The surface covered by this minibinder was a sheet of strands on a leucine-rich repeat protein from Leptospira, bordered by loops and a helical edge. Small polar side chains lay among charged ones, offering a mixture of packing surfaces, hydrogen bonds and salt bridges.

The target sequence was: MKTKSITILIICLAGYMGIFAEKSLKEKAYEYYSSISPEFKKYNLDMEPEKIESLRMKEMTDEGMQYLAVFPNLETLNLSDSKITDEGLKQISTLPKLESLSLIRTKITNKGIEYISKSKTITRMHLDEIQTIDDGCIPHLLKMKQLTTLELSGTDISEQGLKRLRKGLKAQVTTQ

The 63-residue starting binder was: MREVIRMVADALDRGDPVEAMDIVFREEGDRVKDPDLTPEEKEEVFAALFYLVVDARRAQKAQ

This is the structural model for those sequences.
């Protein structure tokens, strides 16, 4: 009895003395991503952040987007079918090496495209099946002169809008 | 789904993981129906294809 009580006191004291130090941003990110993503647990959990160059995360949220900063070498981000909004996309332009972004079947709008257009690194973008974007996004996309691939099937962009994109960008603009 | 796997494999055999990833993304967006797969099984295949291409790209960079 007394030995078990002393053991409990030592555990409580260790907790009080800061052995429960606040989790690092990496620890918070990995805890969050593993809680929402079976794929992160399977493919990424054991990797150091600097080794993670590509992520696929269908369960990504606006909250989760803020943690992407722990991945300094992230090049490919697949957020297809996720519940992110335009607000989560504000983080995209802060990612220093992001080259390829998929937002297939998300509900982002022309405003989200405006946020993305601030990126100087994205060269490949897949925006298929986003019925909430239309010709209003075209001025934003035209700022992204570095694009090499732009996929837009299943959007509300008009044929004239597509013609403007193909004239103003070197990218291969695909709609089918 | 077998055709998607074949197209990805062919691109990787040509040494083009960038094209392979574009194929994965395009086919993921295509809503291809496969009567032999549940939606969950289809998602598992696309995740596996994504990370297969990731591994191939990493191996190519290491050379």

The binder's second helix faced target R124, H126 and R105. Its third helix laid F50 across target S54, L55, R56, T76 and N78, and set Y51 against target Y43 and N44, with salt bridges on either side. All structures and outcomes here were computed from models of the interface, not measured.

Round 1 combined F25→I in the second helix with E43→D in the third, and the modelled interaction became much stronger. Isoleucine kept the packing on target H126 but gave up T76, N78 and S102. The shorter acid still bridged target R56 and K58, now lying near E39 instead of D81. These contacts did not readily explain the gain, but the pair became the current lead.

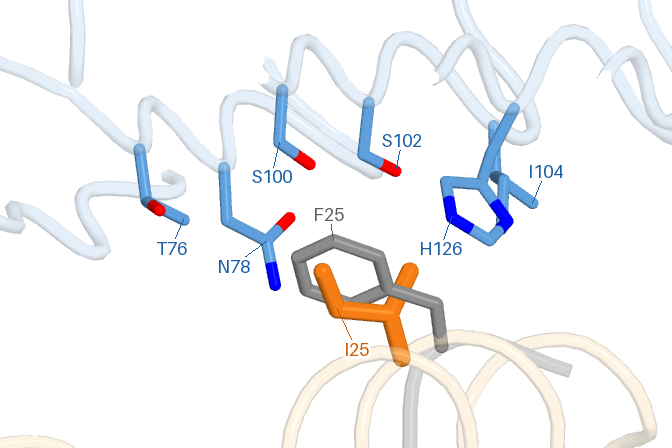
F25→I beside target T76, N78, S102 and H126, with the old side chain gray, the new one orange and target residues blue. These views use one predicted model apiece and draw its polar contacts as dashes; the text goes by what most predictions agree on, which may be fewer bonds.

Round 2 placed A48→D and R58→K in the third helix, with a strongly negative predicted effect. The original residues had only grazed the target, at Y43 and at M47 and K51 respectively, yet the variant could not be placed reliably. A charge may have been hard to accommodate in the alanine's place.

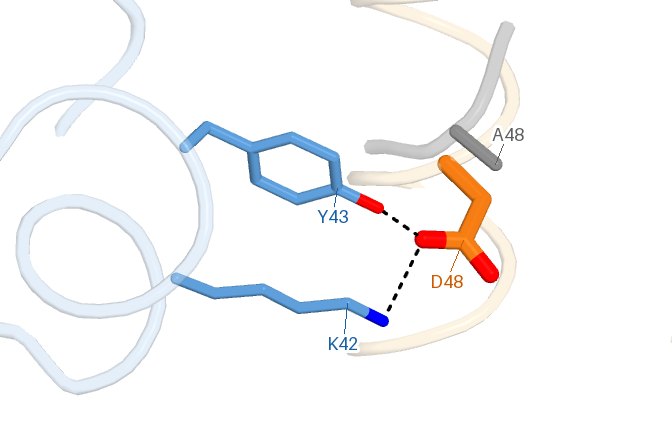
A48→D near target K42 and Y43.

With A47→S and F50→H in round 3, the modelled interface deteriorated sharply. Alanine had rested on target E39 and phenylalanine on the strands. Both replacements were more polar, but no dependable binding arrangement emerged to show their contacts.

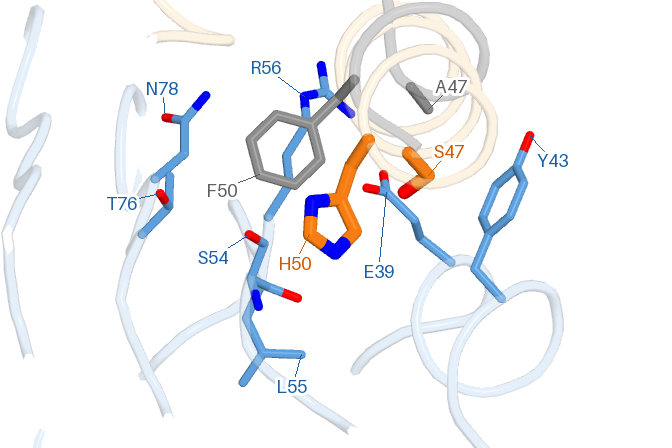
F50→H and A47→S, overlaid on the earlier design's pose, near target E39, S54 and R56.

Round 4 paired F46→Y with Y51→G, and the modelled interaction became far weaker. Either ring at binder position 46 merely brushed target R56. Glycine, however, lost the tyrosine's packing on target E39, Y43, N44 and R56 and its hydrogen bonds to N44 and the R56 backbone, the likelier source of the damage.

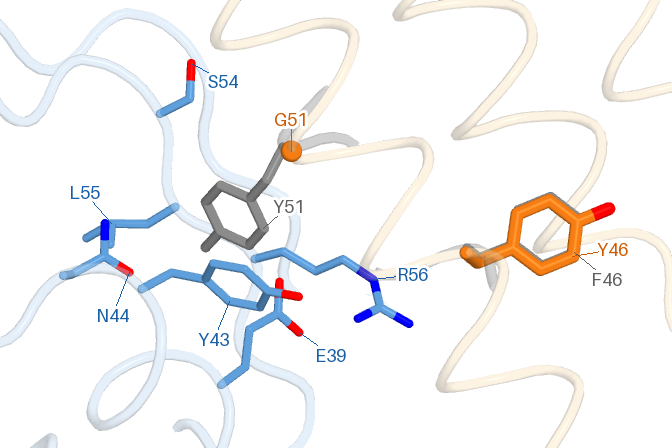
Y51→G and F46→Y with target E39, Y43, N44 and R56.

In round 5, A9→M and D30→R were together predicted to be helpful. Position 9, in the binder's first helix, made no lasting target contact before or after, while the new arginine just reached target Q176. So little contact left the benefit unexplained. Both mutations joined the current lead.

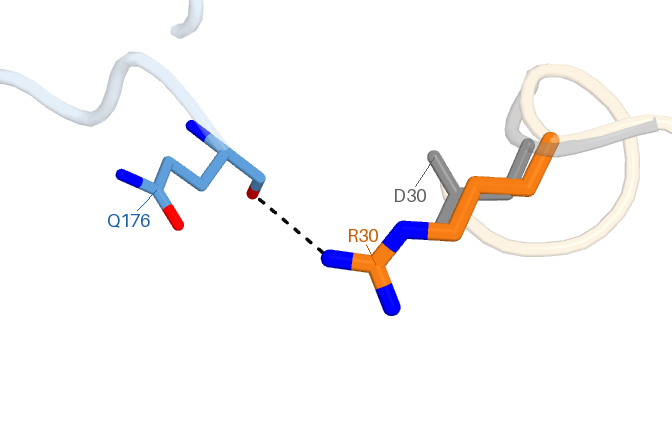
D30→R near target Q176.

Round 6 introduced V18→W and R31→D into the second helix, and the modelled interaction was essentially unchanged. Tryptophan extended the valine's packing from target R124 to E99, and aspartate removed a positive charge beside target R105. Binder R57 lost its salt bridge to target E99, perhaps offsetting any gain, and the pair was not kept.

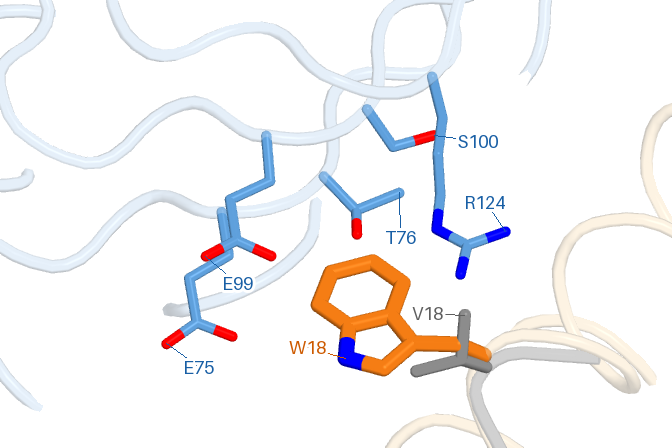
V18→W beside target E99 and R124.

F50→R and K61→N, in round 7, were predicted to be very harmful. Arginine exchanged the ring's broad packing for a salt bridge to target E39, while pressing a like charge against target R56. Asparagine abandoned the lysine's salt bridges to target E53 and E75. Either change could have been costly.

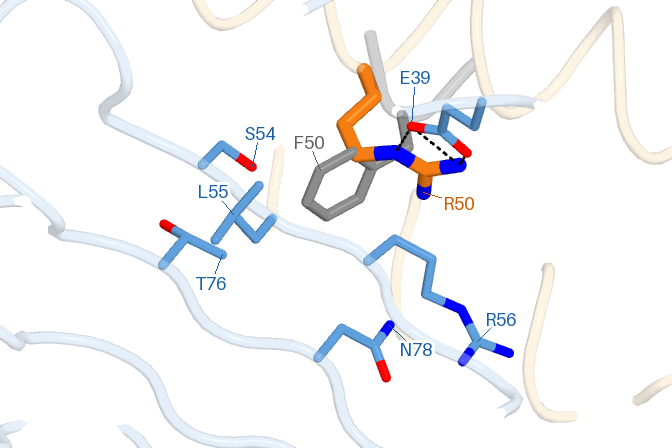
F50→R among target E39, S54, R56 and T76.

Round 8 brought A47→V and F50→Q, and the modelled interface deteriorated greatly. Binder position 47 shifted its packing from target E39 to Y43. Glutamine hydrogen-bonded to target S54 and leaned on R56, but no longer covered L55, T76 or N78.

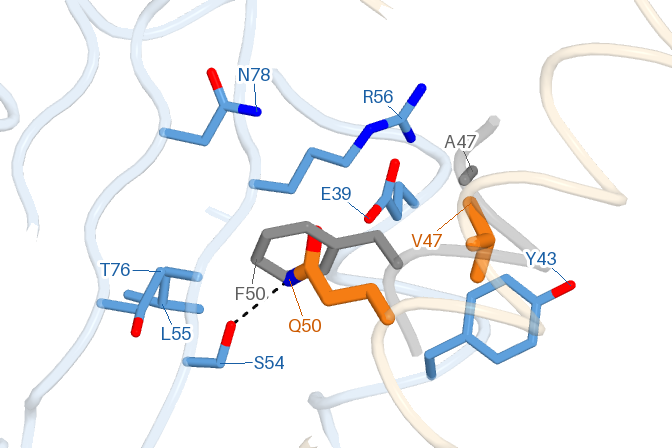
F50→Q and A47→V with target Y43, S54 and R56.

The predicted effect of R26→G and E28→T in round 9 was negative. These second-helix residues had formed salt bridges with target E151 and R56 respectively. Both bridges disappeared, and a backbone hydrogen bond between the threonine and target R105 apparently did not compensate.

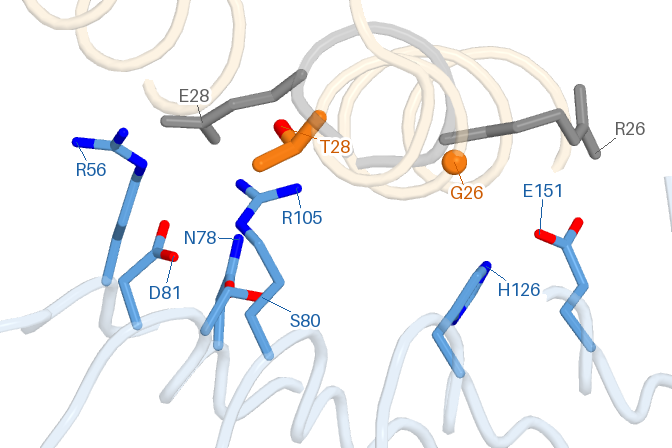
E28→T and R26→G near target R56, R105 and E151.

Round 10 combined A47→S with F50→V, making the modelled interaction much weaker. Serine kept the alanine's contact with target E39 and added hydrogen bonds to E39 and R56. Valine, though, scarcely reached target R56, and binder V54 came away from target S54, so lost packing may have outweighed the new bonds.

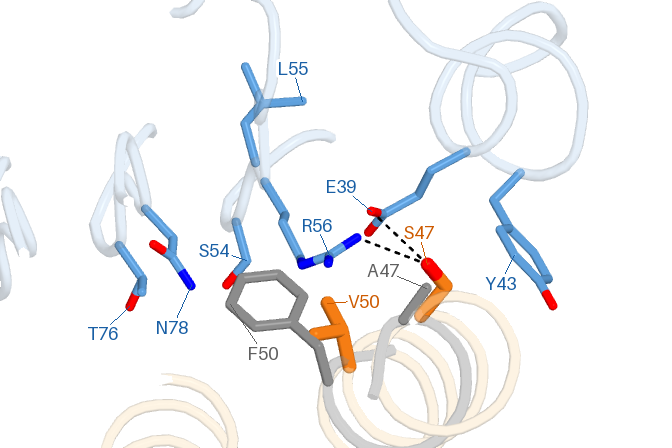
F50→V and A47→S beside target E39, S54 and R56.

In round 11, G29→L and R31→W were predicted to be harmful. Leucine lay against target I104, D128 and E129, but the glycine's backbone hydrogen bond to target R105 was gone, as was the arginine's packing there. A nonpolar group beside acids was plausibly a poor exchange.

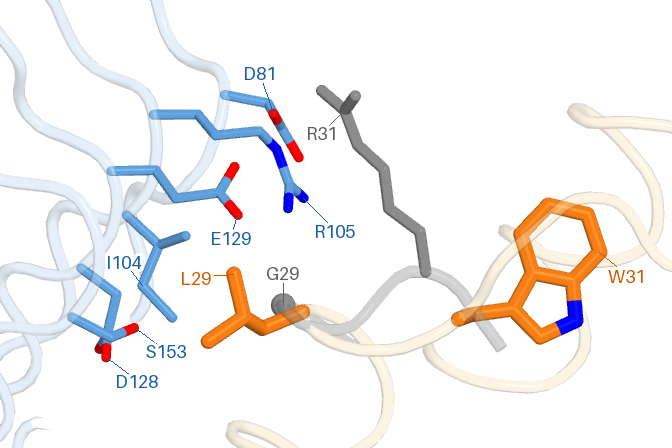
G29→L and R31→W near target I104, R105, D128 and E129.

Round 12 tested D22→Y with F50→D, and the predicted effect was severely negative. The mutations removed an acid paired with target R124 and H126 and put a charge in place of the ring on the strands. The binder's placement became too uncertain to assign new contacts.

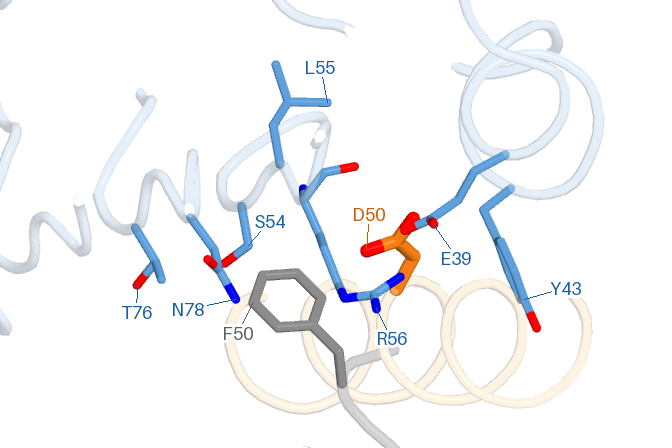
F50→D, overlaid on the earlier design's pose, with target S54, R56 and T76.

With V18→F and F50→A in round 13, the modelled interaction weakened greatly. The new phenylalanine met target E99 and R124, as the tolerated tryptophan had. Suspicion therefore fell on the alanine, which retained only a glancing contact with target R56.

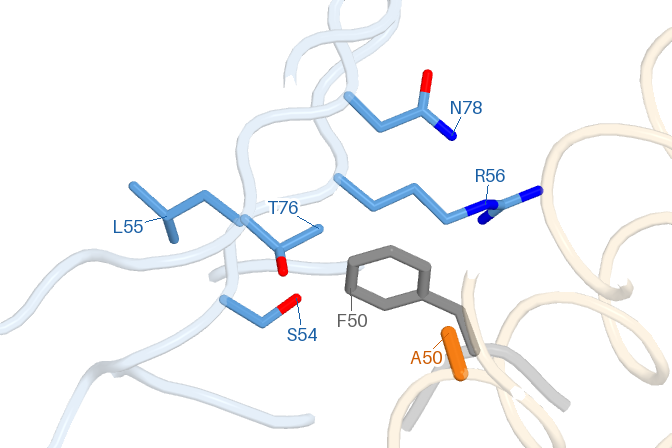
F50→A opposite target S54, L55, R56, T76 and N78.

Round 14 joined R30→G to F50→W, and the modelled interface deteriorated markedly. Tryptophan covered the same target residues as phenylalanine, while glycine lost the faint contact with target Q176 and binder R31 stopped packing against target R105. The contacts explained little, although a bulkier ring or a helix loosened by glycine might have contributed.

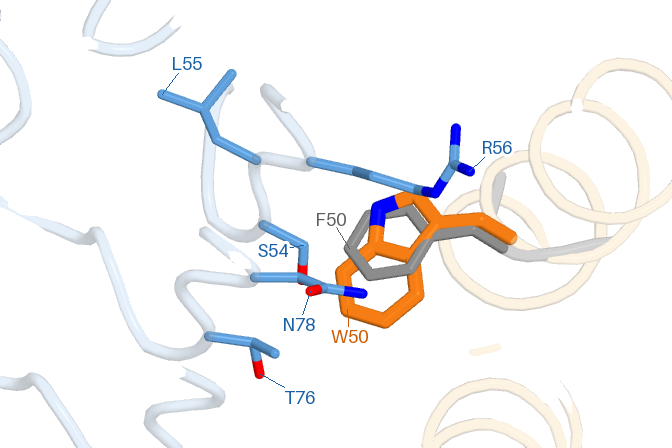
F50→W with target S54, L55, R56, T76 and N78.

I25→S and Y51→N, in round 15, weakened the modelled interaction. Serine stayed against target H126. Asparagine touched target Y43 and hydrogen-bonded to E39, but lost the tyrosine's hold on N44 and R56. Both smaller side chains probably buried less surface.

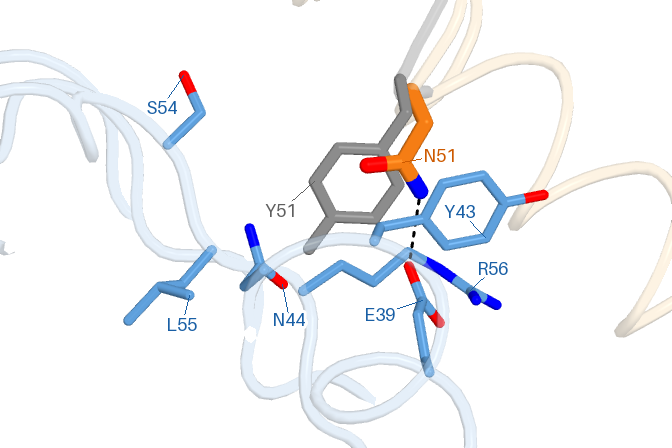
Y51→N beside target E39, Y43 and N44.

Round 16 paired F46→Y with F50→N, a combination predicted to be harmless but of no benefit. Binder position 46 still only skimmed target R56, and asparagine kept only R56 of the phenylalanine's partners. Binder Y51 gained a hydrogen bond to target E39, but it had also done so in round 7, so the tolerance remained unexplained. The current lead stood.

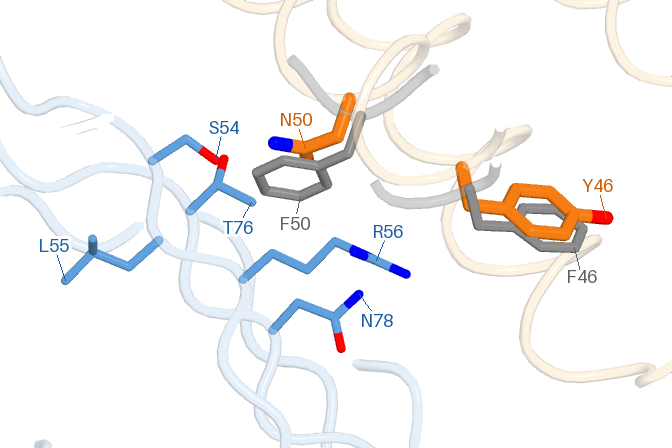
F50→N and F46→Y near target S54, R56 and N78.

In round 17, G29→N and Y51→H improved the modelled interface. Asparagine rested on target I104, as leucine had, yet preserved hydrogen bonding to R105, and binder V32 replaced R31 against that arginine. Histidine gave up target N44 and R56, but kept a ring against E39 and Y43 and hydrogen-bonded to E39. Neither mutation could be credited alone, and both were kept.

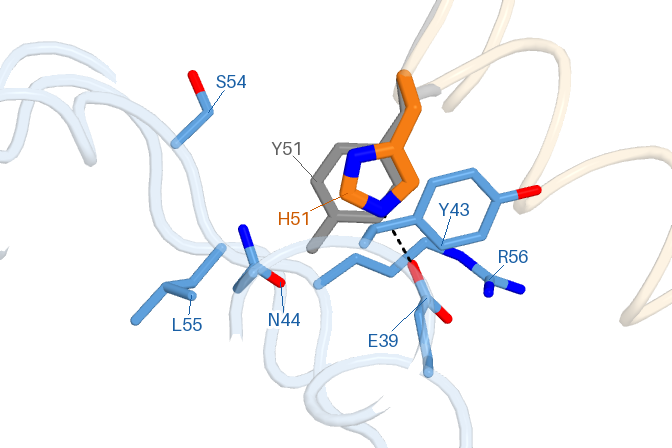
Y51→H with target E39, Y43, N44 and R56.

The best design thus carried A9→M, F25→I, G29→N, D30→R, E43→D and Y51→H. Its interface was confidently predicted, and its modelled interaction was far stronger than that of the starting binder.

Its sequence was: MREVIRMVMDALDRGDPVEAMDIVIREENRRVKDPDLTPEEKDEVFAALFHLVVDARRAQKAQ

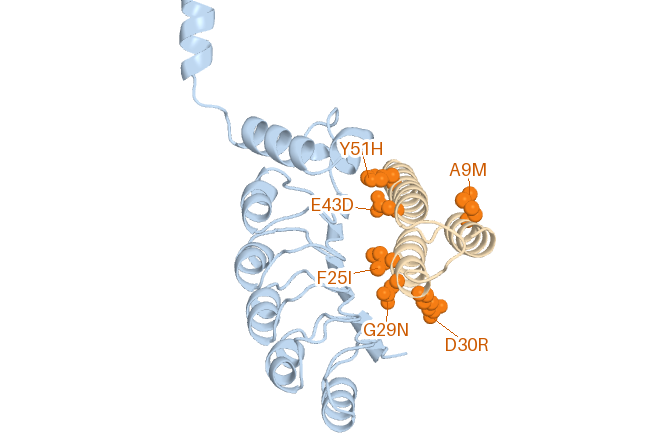
The whole final complex, with the target pale blue, the binder pale orange and side chains that differ from the start shown as orange spheres.

For this target, the predictions favored a third helix with phenylalanine at position 50, spread over target S54, L55, R56 and T76 and supported by binder V54. At position 51 they favored a ring capable of hydrogen bonding, histidine or tyrosine, against target E39 and Y43. In the second helix, the preferred combination had isoleucine at 25 on target H126 and asparagine at 29 beside target I104 and R105. Complementary charges surrounded these contacts: binder D22 with target R124, binder R26 with target E151, binder E28 and D43 with target R56, and binder R57 and K61 with the target's acidic patch of E53, E75 and E99.

The predictions disfavored variants that removed the ring at binder position 51, stripped the charges from 26 and 28, or put an acid at 48 or leucine at 29. They also strongly disfavored every variant replacing F50, except the one with asparagine there and tyrosine at 46. Because the mutations came in pairs, these preferences remained inferences, best supported at binder positions 50 and 51.